# Fitting a minibinder to a redoxin domain, swap by swap

The site on this redoxin domain-containing protein from Myxococcota posed a problem in mixed chemistry. One helix presented mostly valines and alanines, small greasy side chains that offer no hydrogen bonds. Nearby lay charged residues, amides and exposed backbone, which need polar partners when they are buried. A 64-residue minibinder had to suit both surfaces at once.

Target sequence: MSPDVQLDSTAGRRIRLSDHRGQVLVLFYEAKGHNQTNEGLKSECAKLVEQGALGGRFDVLGVADLKGLGFGPVKAVVKRAVTAVAKGYGVSIAMDFTGALQDRLGLEGGTSTVAVLDPSGELVFQRSGALDAHDIERFYTIVGGCLGRPDFALPTAA

Starting binder: SEYEPVFEFSWSYKGGLNISMYLRFDKKTKEYIARIEILVDGVERTIIMIFDKYGNLKETKILN

Here is the predicted structure of the unmutated complex.
């Protein structure tokens, strides 16, 4: 039984991890001060989604680690500001105000964590901090394995 | 400065779309101030949203 987590989103509805069953899902779980730590990998993953060659079998979700900010006026301000911008540019941003994603998946909070869920919803990769070349190679190997694309994992030599 | 930083976000999307948000609380005015920086195809836009202490939007300024 894979854990299901509901997150607030800028699309005006909650996002459930279970809605991504059948996809390889890459999560970028980022706290204050860590939103640019893995920008290179985020950009590459965004290009993969944009290219559409993976036919919806691969998706990326950016999640803001807002643990401890889920009270009264702060929560309202964050949601209103992020929603106004996201609607204007047609993007969706998920927000974790309680640490539910950390608790359910065992993710490190307060940093930048890259995680991969396979099509069954199981966590198959997790790395916090700035991923080095070895981490990135391992990331692509795991994602490629989940997609049935072994070539996907080979282009970067250690 | 009398500001207390609250959080920041940055998201990168296709085509070079980047959205960064910086939220702070002004201890003097008791307001939340969100600075939103948007980069699209090399063009930068900055939006300031000011909220009262209860989280109600007071003002939106478009700086560029």
């Amino acid at each position: 039984m894979s854990p299901d987590v509901q997150l607030d989103s800028t699309a005006g509805r909650r996002i459930r991890l279970s809605d991504h069953r059948g996809q390889v899902l890459v999560l970028f779980y980022e706290a204050k001060g860590h939103n640019q730590t893995n920008e290179g990998l985020k950009s590459e993953c965004a290009k993969l989604v944009e290219q559409g060659a993976l036919g919806g079998r691969f998706d990326v979700l950016g999640v803001a680690d807002l643990k401890g900010l889920g009270f009264g006026p702060v929560k309202a301000v964050v949601k209103r500001a992020v929603t106004a911008v996201a609607k204007g540019y047609g993007v969706s941003i998920a927000m974790d105000f309680t640490g539910a994603l950390q608790d359910r998946l065992g993710l490190e909070g307060g940093t930048s964590t890259v995680a991969v869920l396979d099509p069954s919803g199981e966590l198959v990769f997790q790395r916090s901090g700035a991923l080095d070349a070895h981490d990135i190679e391992r990331f692509y190997t795991i994602v490629g394995g989940c997609l049935g694309r072994p070539d996907f994992a080979l282009p970067t030599a250690a | 400065s009398e500001y207390e930083p609250v959080f920041e976000f940055s998201w990168s999307y296709k085509g070079g779309l980047n959205i960064s948000m910086y939220l702070r609380f002004d201890k003097k005015t008791k307001e939340y101030i969100a600075r939103i920086e948007i980069l699209v195809d090399g063009v930068e836009r900055t939006i300031i949203m000011i909220f009262d202490k209860y989280g109600n939007l007071k003002e939106t300024k478009i700086l560029n």

All structures and outcomes described here came from computational prediction, and none was measured in an experiment.

The starting binder met the target with four strands. On the first, F7 lay against target L66 and V78, while E8 and S10 made hydrogen bonds to target G33 and K42. The other strands covered the greasy helix, from target P73 to Y89, with side chains including I19, M21, Y32, I36 and F51. Each mutant was made from the best design so far and compared with it.

## F7Q+F51T

For the binder in complex with the target, F7Q+F51T was predicted to be an affinity-reducing change. Binder F7 had rested on target L66 and V78. Q7 kept L66, reached A64 and hydrogen-bonded to the backbone of target K32, but let go of V78. On the fourth strand, F51 had spanned target V77 and R80, whereas the shorter T51 reached only V77.

The new hydrogen bond probably did not repay the removal of two aromatic rings, though neither swap could be blamed individually. The starting design was kept.

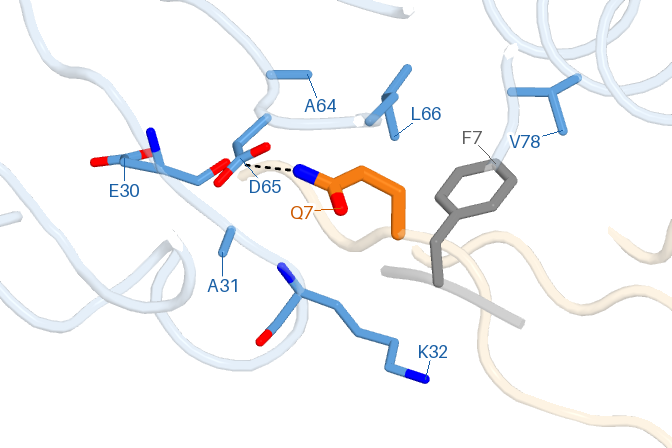
F7Q near target K32, A64, L66 and V78, with the old side chain in gray, the new one in orange and target residues in blue. Dashes in these pictures mark polar contacts in a single prediction; the description keeps to bonds found in a majority of the models.

## N56Q

Under N56Q, the predicted affinity of this binder hardly moved. Binder N56 sat in a loop and only grazed target R80, and glutamine, the same amide on a longer stalk, did likewise. The hydrogen bond from binder E8 to the backbone of target G33 disappeared at no evident cost. The swap was not adopted.

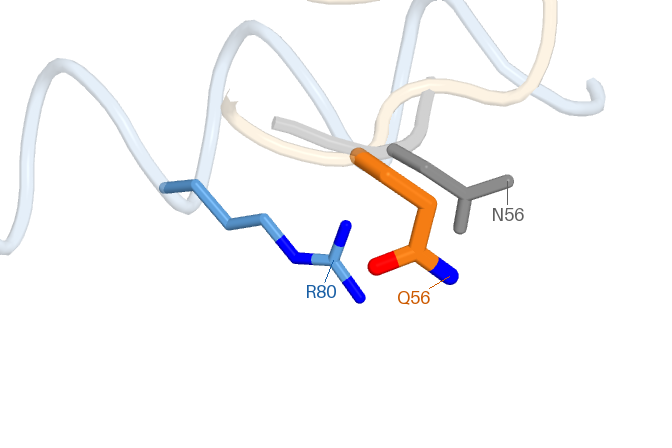
N56Q beside target R80.

## F9G+L57F

Where F9G+L57F was made, this binder's modelled affinity climbed. Binder F9 had leaned on target A64, and G9, with no side chain, merely brushed target N35. In a loop, L57 had scarcely reached target R80, but F57 settled against it.

An aromatic face suits both the aliphatic stem and the flat, charged tip of an arginine. Removing the ring at position 9 may also have let the first strand sit more comfortably. The pair was never separated, so the credit stayed shared, and both swaps entered the best design so far.

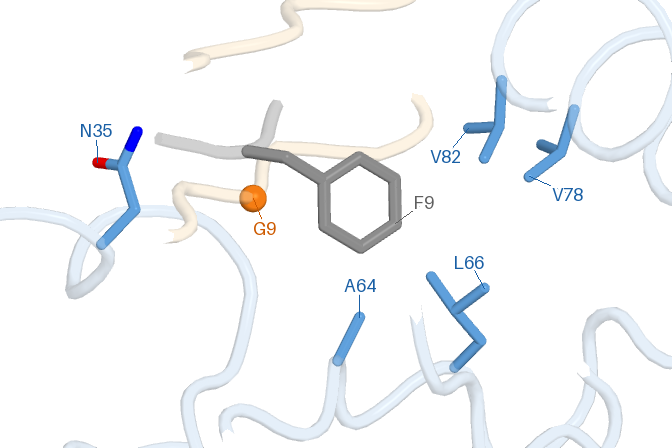
F9G with target N35, A64, L66, V78 and V82.

## P5L+W11R

P5L+W11R made predicted binding much weaker. Both positions lay on the binder's first strand, where the backbone of P5 had hydrogen-bonded to target K32 and W11 had nestled against target G62 and I93. The mutant could not be placed reliably on the target, so its new contacts were unknown.

Losing proline's rigidity and putting a charge in a hydrophobic spot were both plausible causes. The pair was discarded.

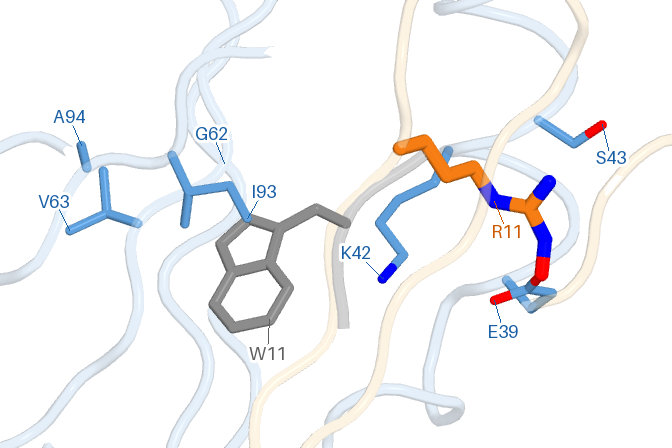
W11R with target residues including G62, V63 and I93.

## S1Q+N18H

The computed binding verdict for S1Q+N18H was that it worsened. Neither serine nor glutamine at the binder's N-terminus held a lasting contact with the target. On the second strand, N18 had also been unengaged, whereas H18 hydrogen-bonded to target E39. Binder S10 gained a bond to the same glutamate, while F7 lost touch with target V78. Despite the added polar contacts, neither swap was carried forward.

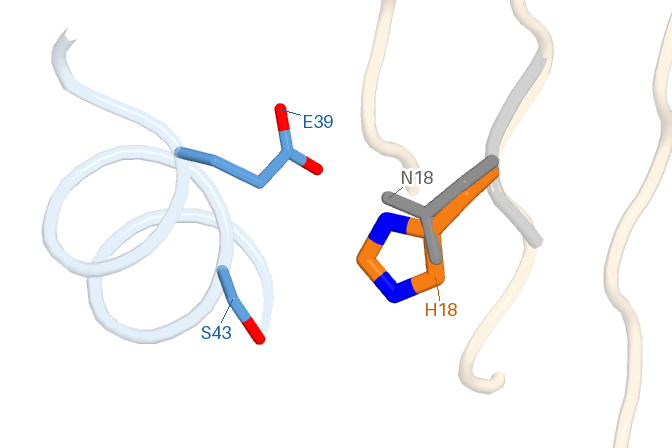
N18H near target E39 and S43.

## N18H

On its own, N18H was also predicted to be an affinity-reducing change, so S1Q was not needed for the loss. Again the histidine bonded to target E39, and again binder F7 came away from target V78.

A hydrogen bond to an exposed carboxylate often earns little, because it replaces bonds to water. Here it may also have shifted the binder enough to loosen packing elsewhere. N18 stayed.

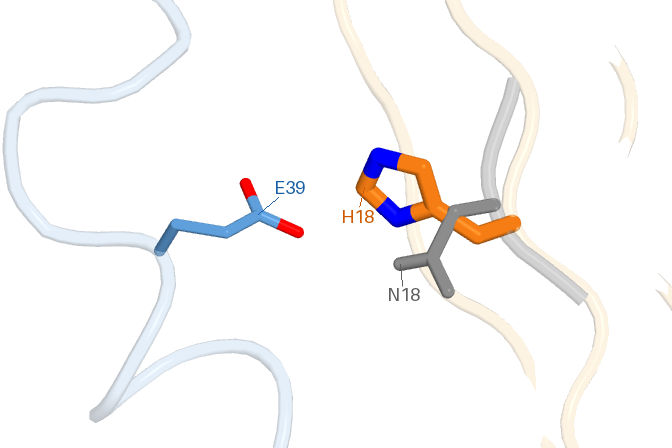
N18H beside target E39.

## I19F+F57W

Under I19F+F57W, the binder's expected affinity moved downward. I19, on the second strand, had touched target V85, and F19 added target I93. The bulkier W57, however, only skimmed target R80, against which F57 had rested.

The first strand also rearranged. Binder F7 traded target A64 for L69 and W11 reached target V82, while P5 and E8 lost their hydrogen bonds to target K32 and G33. The extra bulk may have disturbed the fit, but either swap could have been responsible. Both were dropped.

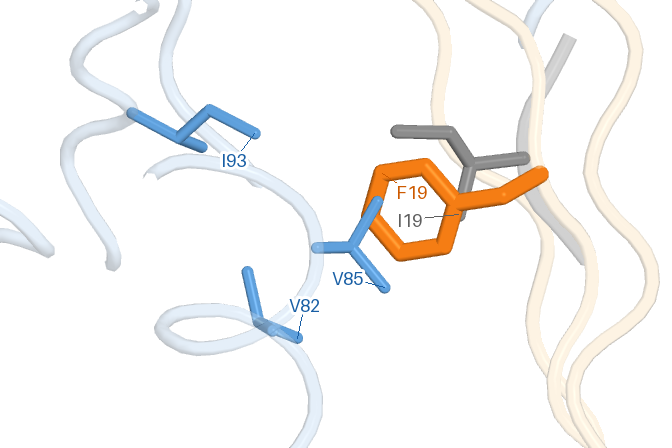
I19F near target V82, V85 and I93, with the old binder laid onto the new pose.

## W11R

Where W11R was made alone, modelled affinity fell steeply. Binder W11 had lain against target G62 and I93. The arginine instead formed a salt bridge with target E30, and binder Y13 lost its hydrogen bond to the backbone of target S92.

A salt bridge apparently could not replace the broad nonpolar surface of the indole. This swap could by itself have accounted for the large loss with P5L+W11R, leaving the effect of P5L unknown. Tryptophan was retained.

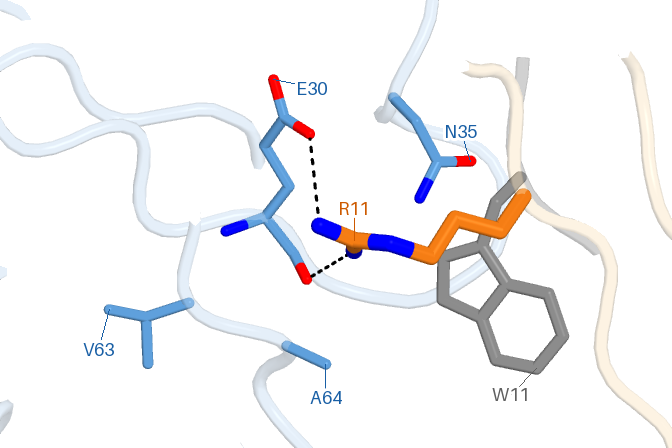
W11R near target E30, N35, V63 and A64, with the old binder laid onto the new pose.

## I36T+G55N

I36T+G55N made binding far weaker in the prediction. On the third strand, T36 still met target V85 as I36 had, but brought a hydroxyl to a greasy surface. Binder G55 had only grazed target P73 and V77, whereas N55 pressed against V77 and made a backbone hydrogen bond to target R80.

Around them, binder F51 gained target A81, but Y32 lost P73 and F57 lost R80. Either a poorly satisfied hydroxyl or a loop distorted by losing its glycine could explain the result. The pair was set aside.

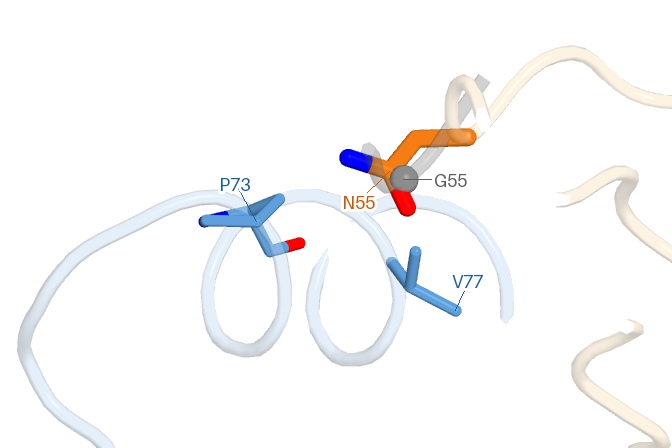
G55N beside target P73 and V77.

## F51L

For F51L, the computed verdict was that binding worsened greatly. Binder F51 had bridged target V77 and R80, and leucine made only glancing contact with either. Binder Y32 also slid off target P73, and a backbone hydrogen bond gained between binder G55 and target R80 did not compensate.

Being hydrophobic was evidently not enough. The position seemed to need the reach and flat face of the ring, consistent with the earlier loss when threonine was tried here alongside F7Q. F51 remained.

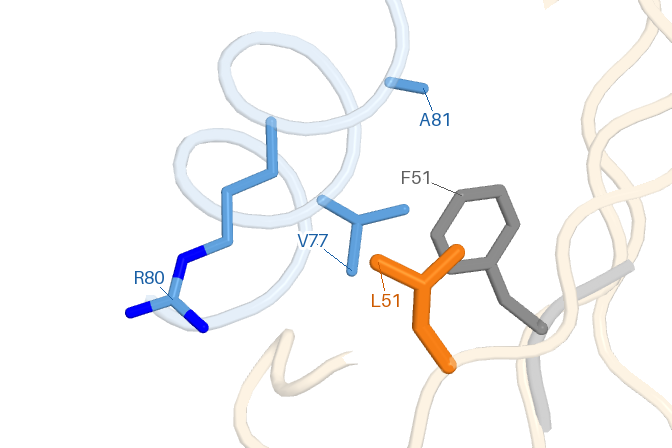
F51L with target V77, R80 and A81.

## S20K

In the modelled complex, S20K was a strongly affinity-enhancing change. Neither serine nor lysine at this second-strand position kept any regular contact with the target. The differences appeared on the binder's first strand. P5 exchanged its backbone hydrogen bond to target K32 for packing against it, V6 moved from target V74 to L69 and V78, and F7 released V78.

Lysine may have acted through the binder's own sheet or its overall charge, but the contacts did not explain so large a gain. S20K joined F9G and L57F in the best design so far.

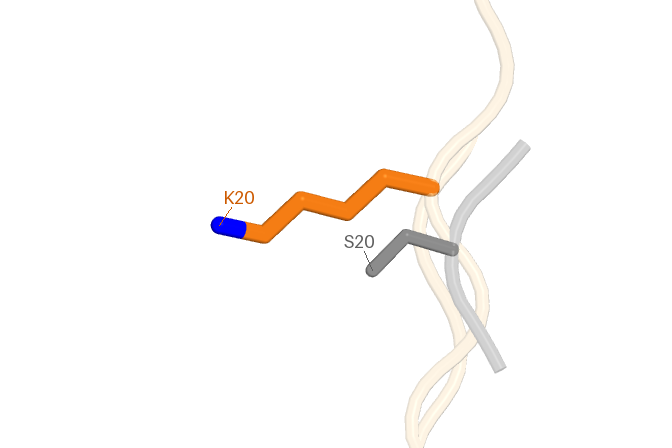
S20K, with the old binder laid onto the new pose and no target residue close enough to be drawn.

## A34S

Under A34S, predicted affinity stayed essentially where it was. Binder A34, on the third strand, lay just within reach of target A81, and so did serine. A small side chain making so little contact could apparently accept a hydroxyl. With nothing gained, alanine was kept.

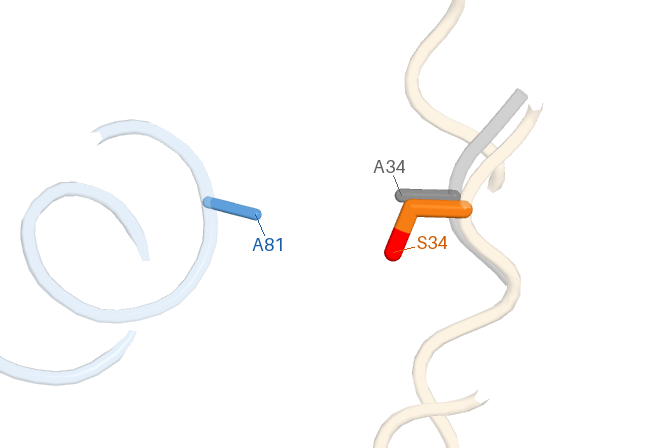
A34S beside target A81.

## K14T

Where K14T was made, the binder's computed affinity dropped sharply. In the loop after the first strand, K14 had lain against target V91. T14 instead met target V49 and E50, and the backbone of binder G15 bonded to E50.

The first-strand packing that had arrived with S20K came undone: binder P5 left target K32, and V6 returned from target L69 and V78 to V74. Lysine's long stem may have helped position the loop, and the strand with it, in a way that short, branched threonine could not. The swap was rejected.

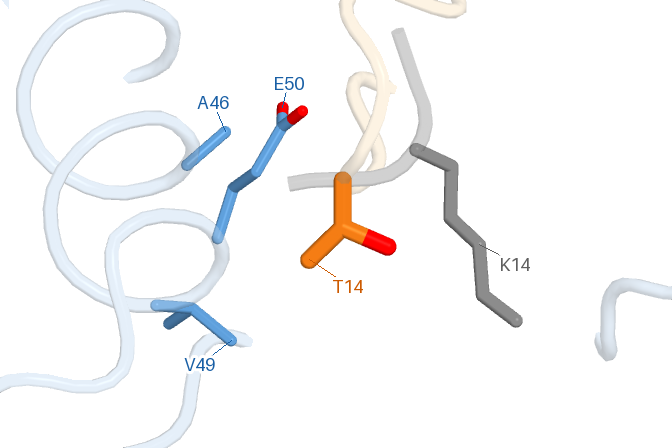
K14T near target A46, V49 and E50, with the old binder laid onto the new pose.

## E8N+Y54V

E8N+Y54V was predicted to make binding much weaker. Binder E8 had lain along target K32 and N35 and hydrogen-bonded to the backbone of G33. The shorter, neutral N8 kept only N35. Further along the chain, binder S10 lost its hydrogen bonds to target E39 and K42, and S12 lost its backbone bond to E39.

Loop position 54 barely reached target P73 as either tyrosine or valine. The contact changes therefore pointed toward E8N, although Y54V might have harmed the binder's own fold. Neither was kept.

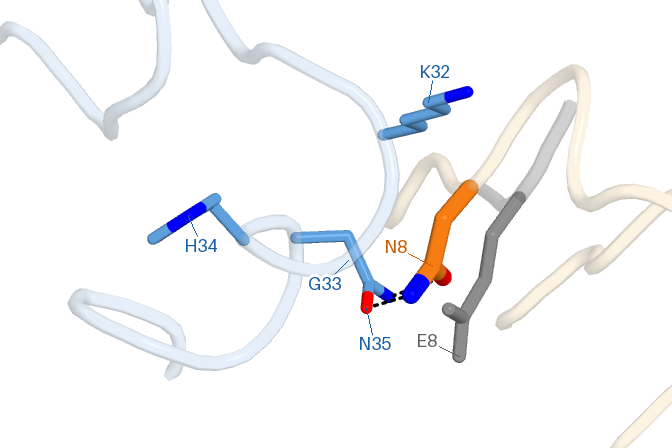
E8N with target K32, G33, H34 and N35.

## Y13P+G55A

The modelled verdict on Y13P+G55A was that binding worsened considerably. Binder Y13 had covered target A46 and E50, whereas P13 touched target V91 instead. Its neighbors shifted too: W11 traded target V91 for A64, and both S10 and S12 lost hydrogen bonds to target E39. In the other loop, A55 kept glycine's backbone bond to target R80 and added contact with P73 and A76.

Proline's constrained backbone may have reshaped the first loop. Yet both mutants that replaced G55 fared badly, so a need for glycine there also remained possible. The pair was not adopted.

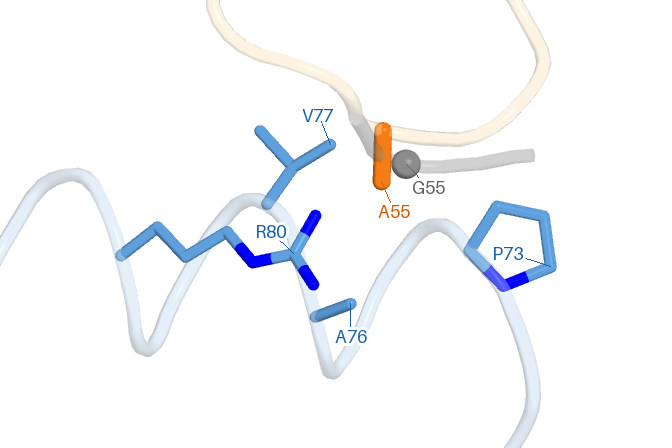
G55A with target P73, A76, V77 and R80.

## E8P

E8P was predicted to be a strongly affinity-reducing change. Binder P8 tucked against target E30, A31 and A64 and made a backbone-to-backbone hydrogen bond with N35, giving up glutamate's contacts with target K32 and G33. Binder W11 gained target G62, but S10 lost a hydrogen bond to target N35, and S12 lost its packing and backbone bond with target E39.

As with E8N+Y54V, replacing the glutamate came with a frayed polar network at S10 and S12. Its length and its negative charge beside target K32 probably helped align the strand. E8 was retained.

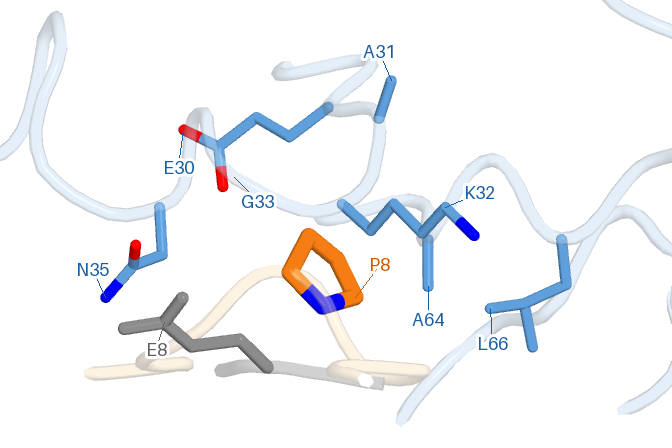
E8P with target residues including E30, A31, K32, G33, N35 and A64.

## The resulting design

The best design overall carried F9G, S20K and L57F. It was predicted to bind far better than the starting design, and its interface was modelled with confidence.

Final binder: SEYEPVFEGSWSYKGGLNIKMYLRFDKKTKEYIARIEILVDGVERTIIMIFDKYGNFKETKILN

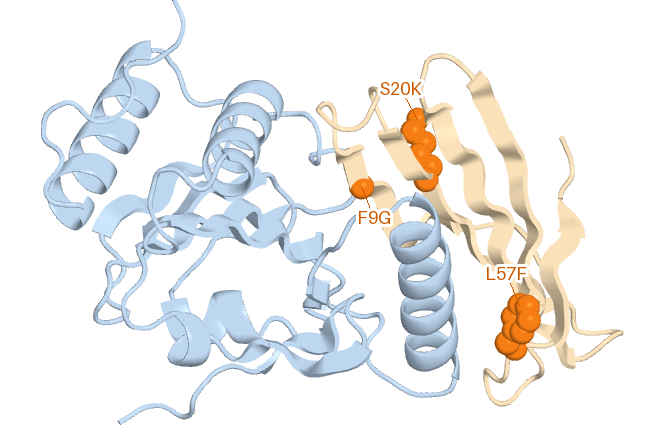
The whole final complex, with the target in pale blue, the binder in pale orange and the side chains that differ from the start as orange spheres.

## What this target wants

The predictions favored broad hydrophobic cover of the target's greasy helix. Binder L23 and Y32 lay over target V77, M21 and M49 over A81, and I19, I36 and I38 over V85, with L17 and I38 reaching Y89. Most of these were never varied. The clearest evidence was for phenylalanine at binder position 51, spanning target V77 and R80, where leucine cost a great deal.

Along the first strand and its loop, the predictions favored tryptophan at binder position 11 against target V91 and I93, glutamate at 8 beside target K32, and lysine at 14 against target V91. In the same model, binder V6 and F7 covered the nonpolar patch around target L66, L69 and V78, while S10 and S12 supplied hydrogen bonds around target N35, E39 and K42. Lysine at binder position 20 was strongly favored without a steady target contact. G9 and F57 were supported only as a pair, and support for F7, Y13, I19, I36 and G55 also came only from paired swaps.

The predictions disfavored a positive charge in place of binder W11, a smaller side chain at 51, proline at 8, threonine at 14 and histidine at 18. More generally, they argued against accepting a new hydrogen bond or salt bridge at the expense of established packing or the first strand's polar network.